# Designing an antibody Fv against a DUF465 domain-containing protein from Adhaeribacter

Target sequence: MDKHAKLKELREHLAAFEEETQENNREVAAICQRMLDGKVYGDEANVISQKNSRLKSLEELKIKKRREIKEVESSLQQPLFKS

Starting design, numbered sequentially along each chain: VH: EVQLVQSGAEVKKPGESLKISCKGSGYAFTAYYIGWVRQMPGKGLEWMGIIDTYEGDTRYSPSFQGQVTISADKSISTAYLQWSSLKASDTAMYYCARARRFSDDLALRIWGQGTMVTVSS VL: DIQMTQSPSTLSASVGDRVTITCRASQSIGYSLAWYQQRPGKAPKLLIYKGIFQQSGVPSRFSGSGSGTEFTLTISSLQPDDFATYYCQHDNYSILPDTFGQGTKVEIK

Predicted starting complex, target first:
């Protein structure tokens, strides 16, 4: 696979995972606000636990994607300022 | 613009094979799942299965396990639904739909226009 | 294996009415429920996800409420384009398959 095409795919994946992270955080905030307002009591603790687990999985994926991106970028570039 | 465009209507006989397609455009195809939904004439929606378009992993509803094959070709941003031997009871509308990859929900946010499959003697 | 039951199966209403559709899960699903609208001859369209979150581009008259085992879709003031069939779906990634309810047809009175 062309290294530039690989970078494009990896960056698109990272961007998607970053958006999913932001949405997960908005959802947790919304549930927490509902609990503070006294509106809903039920499975909120379990739902928050599921979202925290999802967040952890997303962080692991983003770390892996960032590492992969750096490896491909390094293989395409030569140092300009080091001797 | 994000779109899923499905292949055209099919008229088939029992015993024939069929492969219908769902092409994604306007987004990173391998960053999302593709699911398939059946709707028999006059009936409700039935979840058939889902594919991870990056890894190739599939999961099927028990009712459809072994009855159809879901696949994808990420080089052309296309998912497929395939029968090796059609039955008259396969007559239905088939939708593909996009779900978030690795998410705590599989809500089907973007839908194809549907492919009508008619199987009759 | 989670069963989704909608009520009513059919509902007759007039433009401007407040419409309420209920979906019951056979066991607790937290907030993991989606609502879809399907107009005759058209593909379904996502309205609500995670029980209460409105999908982008959906008119504000559509709202979702509930959690656990009982969920409600409300249309605050029915419009002509809202005569359609509505489906709920269990949408939790960890629990497959993601079953649909049998549907609720909203008809003109």
């Amino acid at each position: 696979m062309d290294k530039h095409a690989k970078l494009k795919e990896l960056r698109e994946h990272l961007a998607a995972f970053e958006e999913e992270t932001q949405e997960n955080n908005r959802e947790v905030a919304a549930i927490c606000q509902r609990m503070l307002d006294g509106k809903v009591y039920g499975d909120e603790a379990n739902v928050i636990s599921q979202k925290n687990s999802r967040l952890k999985s997303l962080e692991e994926l983003k770390i892996k994607k960032r590492r992969e991106i750096k490896e491909v970028e390094s293989s395409l570039q030569q140092p300009l300022f080091k001797s | 613009e994000v779109q899923l465009v499905q292949s055209g209507a099919e008229v088939k006989k029992p015993g024939e094979s069929l492969k219908i397609s769902c092409k994604g455009s306007g987004y990173a195809f391998t960053a999302y799942y593709i699911g398939w939904v059946r709707q028999m004439p006059g009936k409700g929606l039935e979840w058939m299965g889902i594919i991870d378009t990056y890894e190739g992993d599939t999961r099927y509803s028990p009712s459809f396990q072994g009855q159809v094959t879901i696949s994808a070709d990420k080089s052309i941003s296309t998912a497929y639904l395939q029968w090796s031997s059609l039955k008259a009871s396969d007559t239905a509308m088939y939708y593909c739909a996009r779900a978030r990859r690795f998410s705590d929900d599989l809500a089907l946010r973007i839908w194809g226009q549907g492919t009508m499959v008619t199987v009759s003697s | 294996d989670i069963q989704m039951t909608q009520s009513p199966s059919t509902l007759s209403a007039s433009v401007g009415d407040r419409v309420t559709i209920t979906c019951r899960a056979s066991q607790s699903i937290g907030y993991s429920l989606a609502w879809y609208q399907q107009r005759p001859g058209k593909a379904p369209k996502l309205l609500i996800y995670k029980g209460i979150f409105q999908q982008s581009g959906v008119p504000s008259r559509f709202s979702g409420s509930g959690s656990g085992t009982e969920f409600t879709l409300t249309i605050s003031s029915l419009q002509p384009d809202d005569f359609a069939t509505y489906y709920c779906q269990h949408d939790n990634y960890s629990i497959l398959p993601d079953t649909f309810g049998q549907g609720t047809k909203v008809e003109i009175k």

All structures here are modeled, so every effect on binding is a prediction, not a measurement.

## Round 1

Heavy A28 packs against target E12. Heavy R100 forms salt bridges with target E20 and E23 but lies near R54, while heavy D104 pairs with target K51 and R54 but lies near E27. What do heavy A28G, R100P and D104P do?

Prediction: The variant is superior by the score and becomes the reference. The new residues only graze the target, and the pose shifts: heavy A31 and F102 now pack on target H13, and heavy Y32 on A16, while F102 leaves L61. Added packing and less repulsion may outweigh the lost salt bridges, though no swap is isolated.

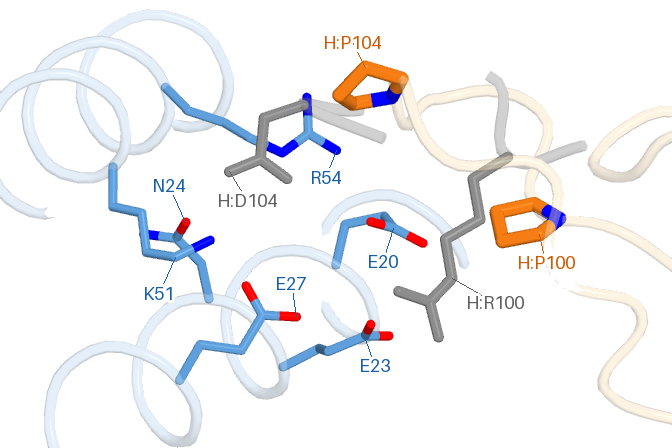
Heavy R100P and D104P near target E20, E23, K51 and R54, with old side chains gray, new ones orange and target residues blue. Throughout, dashed lines are the polar contacts of just the one model drawn; the text goes by what most predictions agree on, which may be fewer bonds.

## Round 2

Heavy Y32 rests on target A16, and light I52 on target R34. How do heavy Y32T and light I52Y fare?

Prediction: This pair is far less likely to bind, by the model, which finds no reliable pose. Threonine may fall short of A16, or tyrosine may crowd its site.

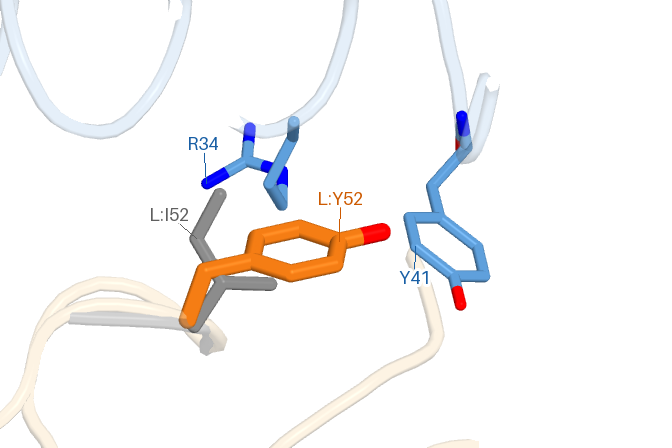
Light I52Y, overlaid on the earlier pose, with target R34 and Y41.

## Round 3

Heavy F102 packs on target H13, A16 and F17, and its backbone hydrogen-bonds to R54. Light F53 covers target E27, A30, I31 and K51. What follows from heavy F102I with light F53Y?

Prediction: The design is far inferior by the score, with no trustworthy placement. Isoleucine lacks a flat ring and tyrosine adds a polar hydroxyl; either could spoil a close fit.

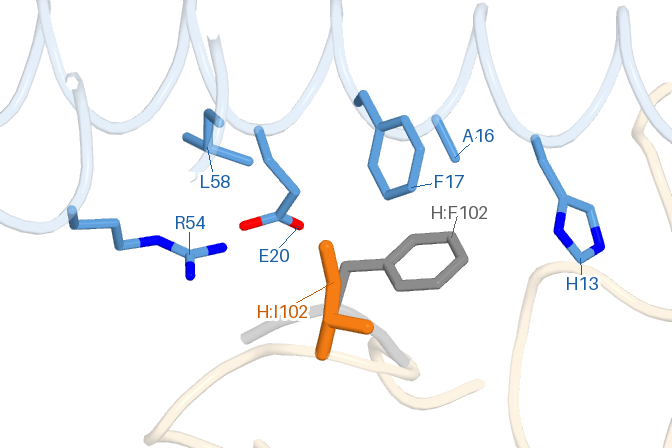
Heavy F102I, overlaid on the earlier pose, with target H13, A16, F17 and R54.

## Round 4

Heavy D52 makes no lasting contact with the target. What does heavy D52Y change?

Prediction: Binding is less likely, by the model. The tyrosine makes no stable contact either. Heavy Y54 gains a hydrogen bond to target K6, but light Y49 loses target E27 and light F53 loses target K51, suggesting an indirect disturbance.

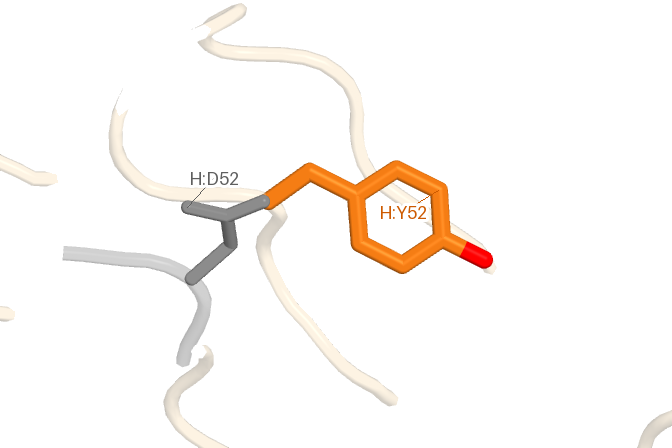
Heavy D52Y, with no target residue close enough to draw.

## Round 5

Heavy A31 sits against target H13, and heavy Y32 against target A16. What happens with heavy A31L and Y32V?

Prediction: By the score, the result is far inferior, and its pose is unresolved. Leucine may be too bulky beside H13, or valine too short to replace the ring.

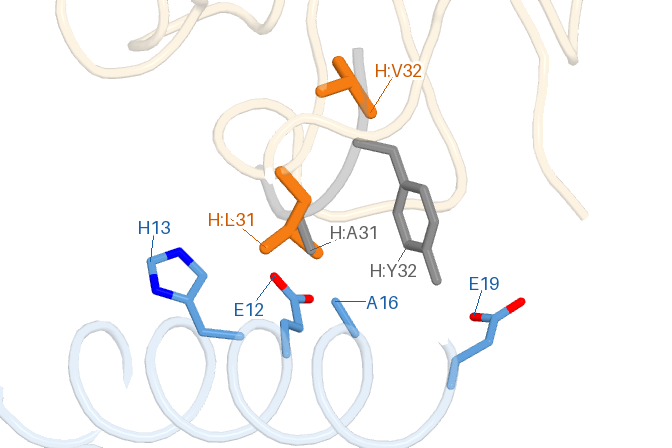
Heavy A31L and Y32V with target E12, H13, A16 and E19.

## Round 6

Heavy Y54 packs on target E9 and H13. Light K50 forms a salt bridge with target E27, close to the like-charged K51. How do heavy Y54S and light K50R compare?

Prediction: The model makes this variant much less likely to bind. Serine hydrogen-bonds to target E9 and arginine pairs with target E20 and E27, but Y54's packing is gone and heavy Y32 leaves target A16. The polar gains apparently cannot make up for that.

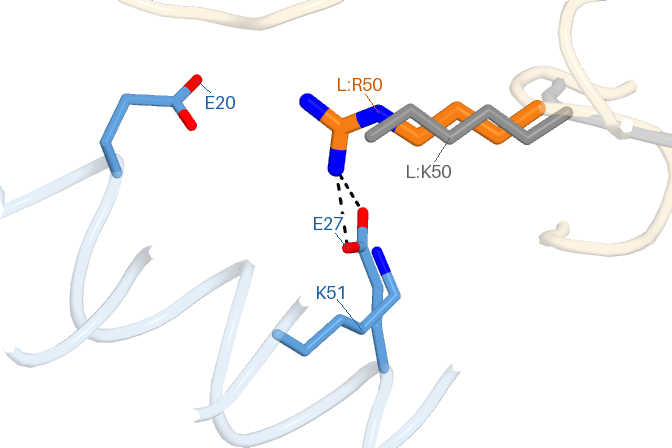
Light K50R with target E20, E27 and K51.

## Round 7

Heavy A107 has no consistent target contact. What is the effect of heavy A107S?

Prediction: The score is about level, and the reference stays. Serine likewise makes no lasting contact. Light Y49 loses its hydrogen bond to target E23, which therefore seems dispensable.

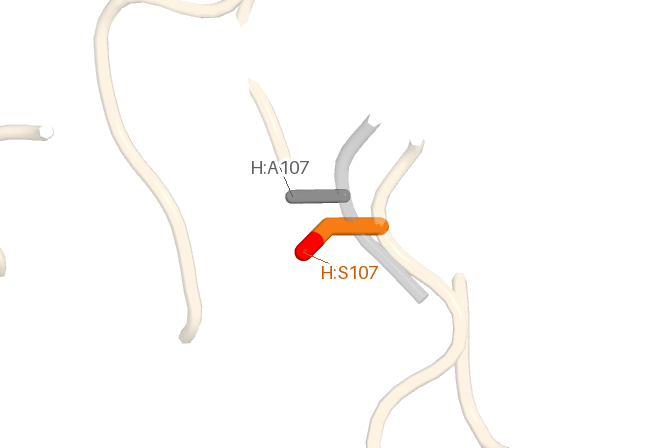
Heavy A107S, with no target residue in drawing range.

## Round 8

Heavy P100 and P104 graze target E20 and R54, respectively, and light Y31 packs on target V47. What comes of heavy P100A, heavy P104A and light Y31F?

Prediction: The trio is inferior by the score. Light F31 reaches target Y41 and D43 as well as V47, but heavy F102 loses target H13 and A16. Heavy A100 still brushes E20, while A104 loses steady contact. The rigid prolines may help position F102.

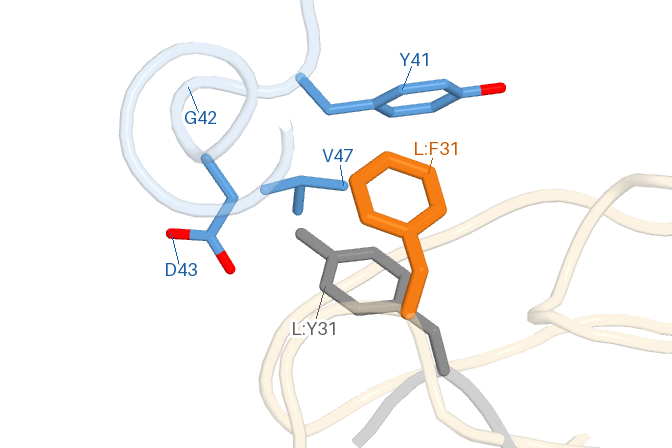
Light Y31F with target Y41, D43 and V47.

## Round 9

The reference keeps heavy P100 at the edge of target E20 and light Y31 on target V47. What about heavy P100E with light Y31I?

Prediction: Binding becomes far less likely, by the model. In a different pose, heavy E100 just reaches target Q50 and light I31 brushes target A16. Repulsion from E20 or loss of the ring could explain the move.

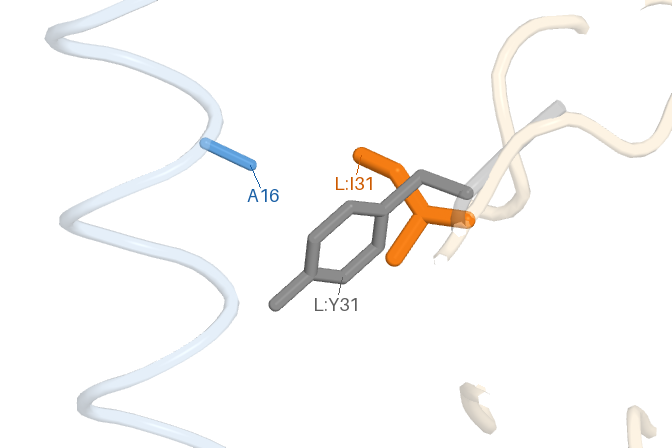
Light Y31I with target A16, the old binder overlaid on the new pose.

## Round 10

Light F53 spans target E27, A30, I31 and K51. What does light F53V do alone?

Prediction: This single swap is far inferior by the score. Valine retains only E27. Light K50 also loses its salt bridge to that residue, and heavy F102 its hydrogen bond to target R54. Despite a few new contacts elsewhere, a small side chain seems unable to replace the ring over A30 and I31.

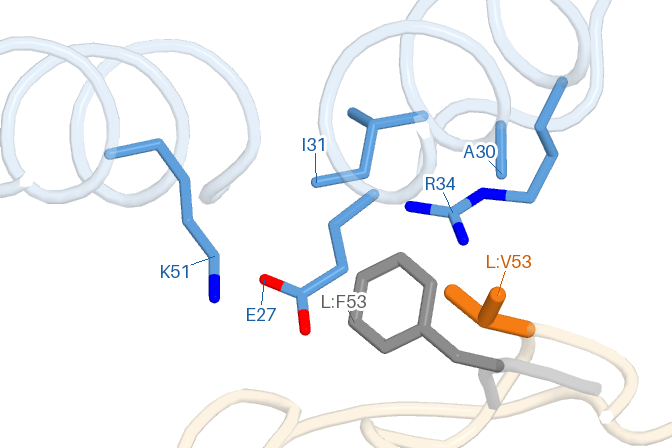
Light F53V with target E27, A30, I31 and K51.

## Round 11

Heavy G28 skims target E12, and heavy S103 lightly touches target E20 and R54. Where do heavy G28S and S103D lead?

Prediction: The model rates binding as much less likely and settles on no pose. Aspartate could pair with R54, but repulsion from E20 may dominate. Losing glycine's backbone freedom could also matter.

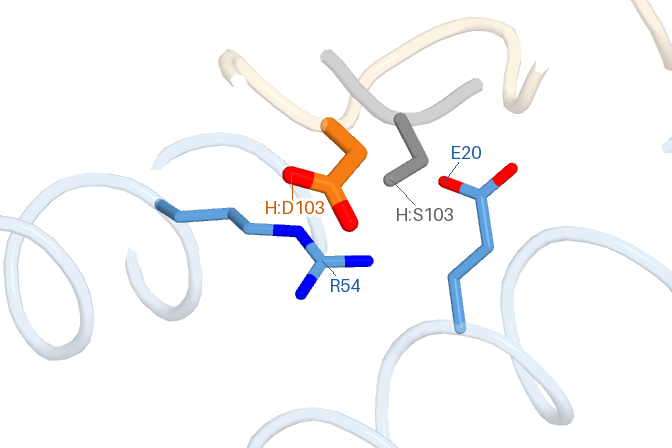
Heavy S103D with target E20 and R54.

## Round 12

Heavy Y32 meets target A16, heavy Y54 meets target E9 and H13, and light F53 covers the target's A30 and I31 patch. How do heavy Y32E, heavy Y54F and light F53W perform?

Prediction: Together they are far inferior by the score and yield no dependable pose. Glutamate brings negative charge to an acidic face, and tryptophan may be oversized, but the effects cannot be separated.

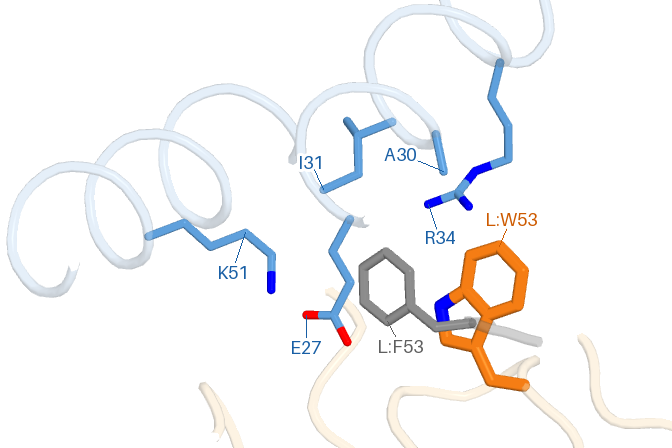
Light F53W with target E27, A30, I31 and K51.

## Round 13

Light Q55 makes no steady target contact. What does light Q55Y bring?

Prediction: The variant is more likely to bind, by the model, and becomes the reference. The tyrosine has no stable contact either, and light Y49 loses its hydrogen bond to target E23. The contacts do not explain the gain.

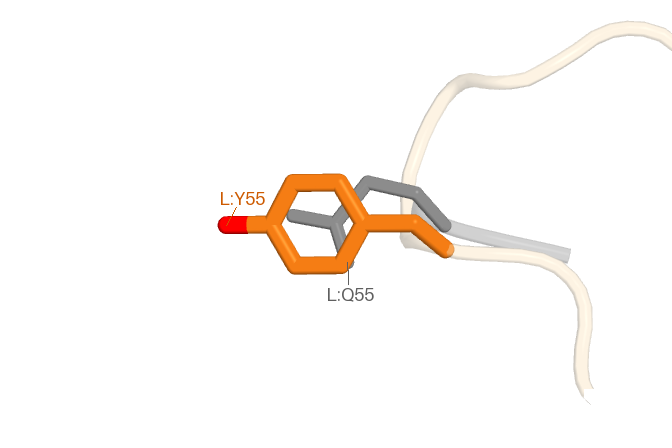
Light Q55Y, with no target residue near enough to show.

## Round 14

Heavy F102 lies on target H13, A16 and F17, heavy S103 grazes target E20 and R54, and light F53 lies on target E27, A30, I31 and K51. What results from heavy F102L, heavy S103Y and light F53Y?

Prediction: The combination is far inferior by the score, with no credible pose. As in round 3, both phenylalanines change, so neither can be singled out. Added bulk at heavy 103 may contribute.

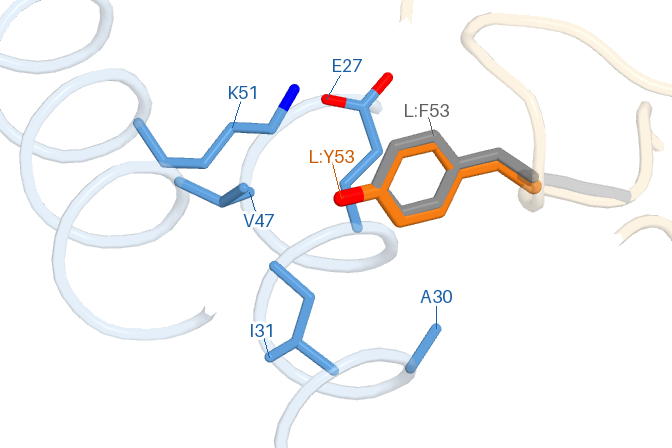
Light F53Y with target E27, A30, I31 and K51.

## Round 15

Neither light D91 nor light Y93 holds a target contact. What is the effect of light D91T and Y93R?

Prediction: By the score, this pair is superior, and it becomes the reference. Neither new residue steadily touches the target. However, light Y31 packs on target V47, light K50 gains a salt bridge to target E23 and packing on E27, and heavy D105 no longer sits near E23. A more positive binder may suit this acidic surface.

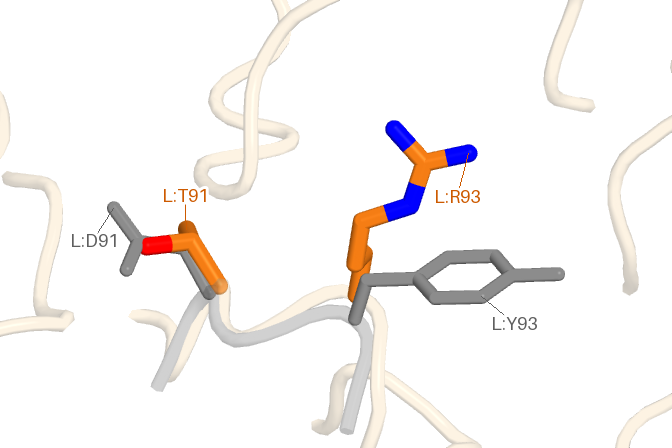
Light D91T and Y93R, with no target residue close enough to draw.

## Round 16

Heavy R101 and light S94 both lack lasting target contacts. How do heavy R101K and light S94D fare?

Prediction: They leave the design less likely to bind, by the model. The lysine grazes target H13, the aspartate makes no steady contact, and heavy R98 gains a salt bridge to target E19. Heavy Y54 loses target E9 and H13, and heavy K74 its salt bridge to E9, which may account for the decline.

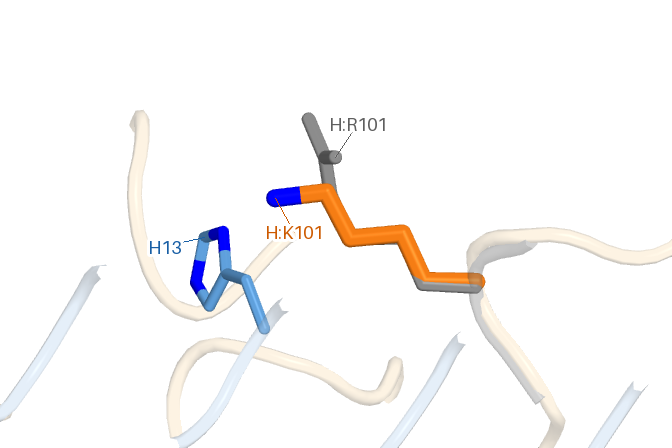
Heavy R101K with target H13.

## What the predictions favor

The best design comes from round 15 and carries heavy A28G, R100P and D104P with light Q55Y, D91T and Y93R. It is far superior to the start by the score, and its interface is modeled with confidence.

Its sequence: VH: EVQLVQSGAEVKKPGESLKISCKGSGYGFTAYYIGWVRQMPGKGLEWMGIIDTYEGDTRYSPSFQGQVTISADKSISTAYLQWSSLKASDTAMYYCARAPRFSPDLALRIWGQGTMVTVSS VL: DIQMTQSPSTLSASVGDRVTITCRASQSIGYSLAWYQQRPGKAPKLLIYKGIFQYSGVPSRFSGSGSGTEFTLTISSLQPDDFATYYCQHTNRSILPDTFGQGTKVEIK

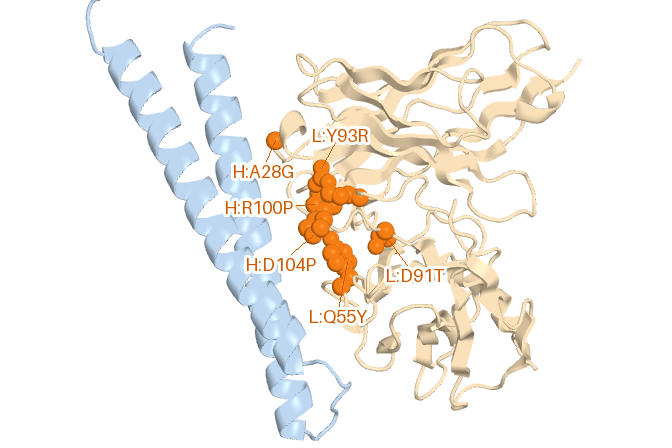
The whole final complex, with the target pale blue, the binder pale orange and side chains that differ from the start as orange spheres.

The predictions favor aromatic rings on two target patches. Around target H13, A16 and F17, keep heavy F102, Y32 and Y54, alongside small A31 and hydrogen-bonding T30. On target E27, A30 and I31, keep light F53, the only one of these rings swapped alone. Light Y31 and I52 extend the packing to target Y41, and Y31 also to V47.

Positive side chains suit the target's exposed glutamates: heavy K74 pairs with E9, heavy R109 with E23, and light K50 with E23 and E27. At heavy 100 and 104, where the target presents both charges, the favored design has prolines.

Avoid shrinking the packing rings or trading them for polar contacts, and be wary of bulk at heavy 52 and acids near target E20. Most of these cautions rest on combined swaps.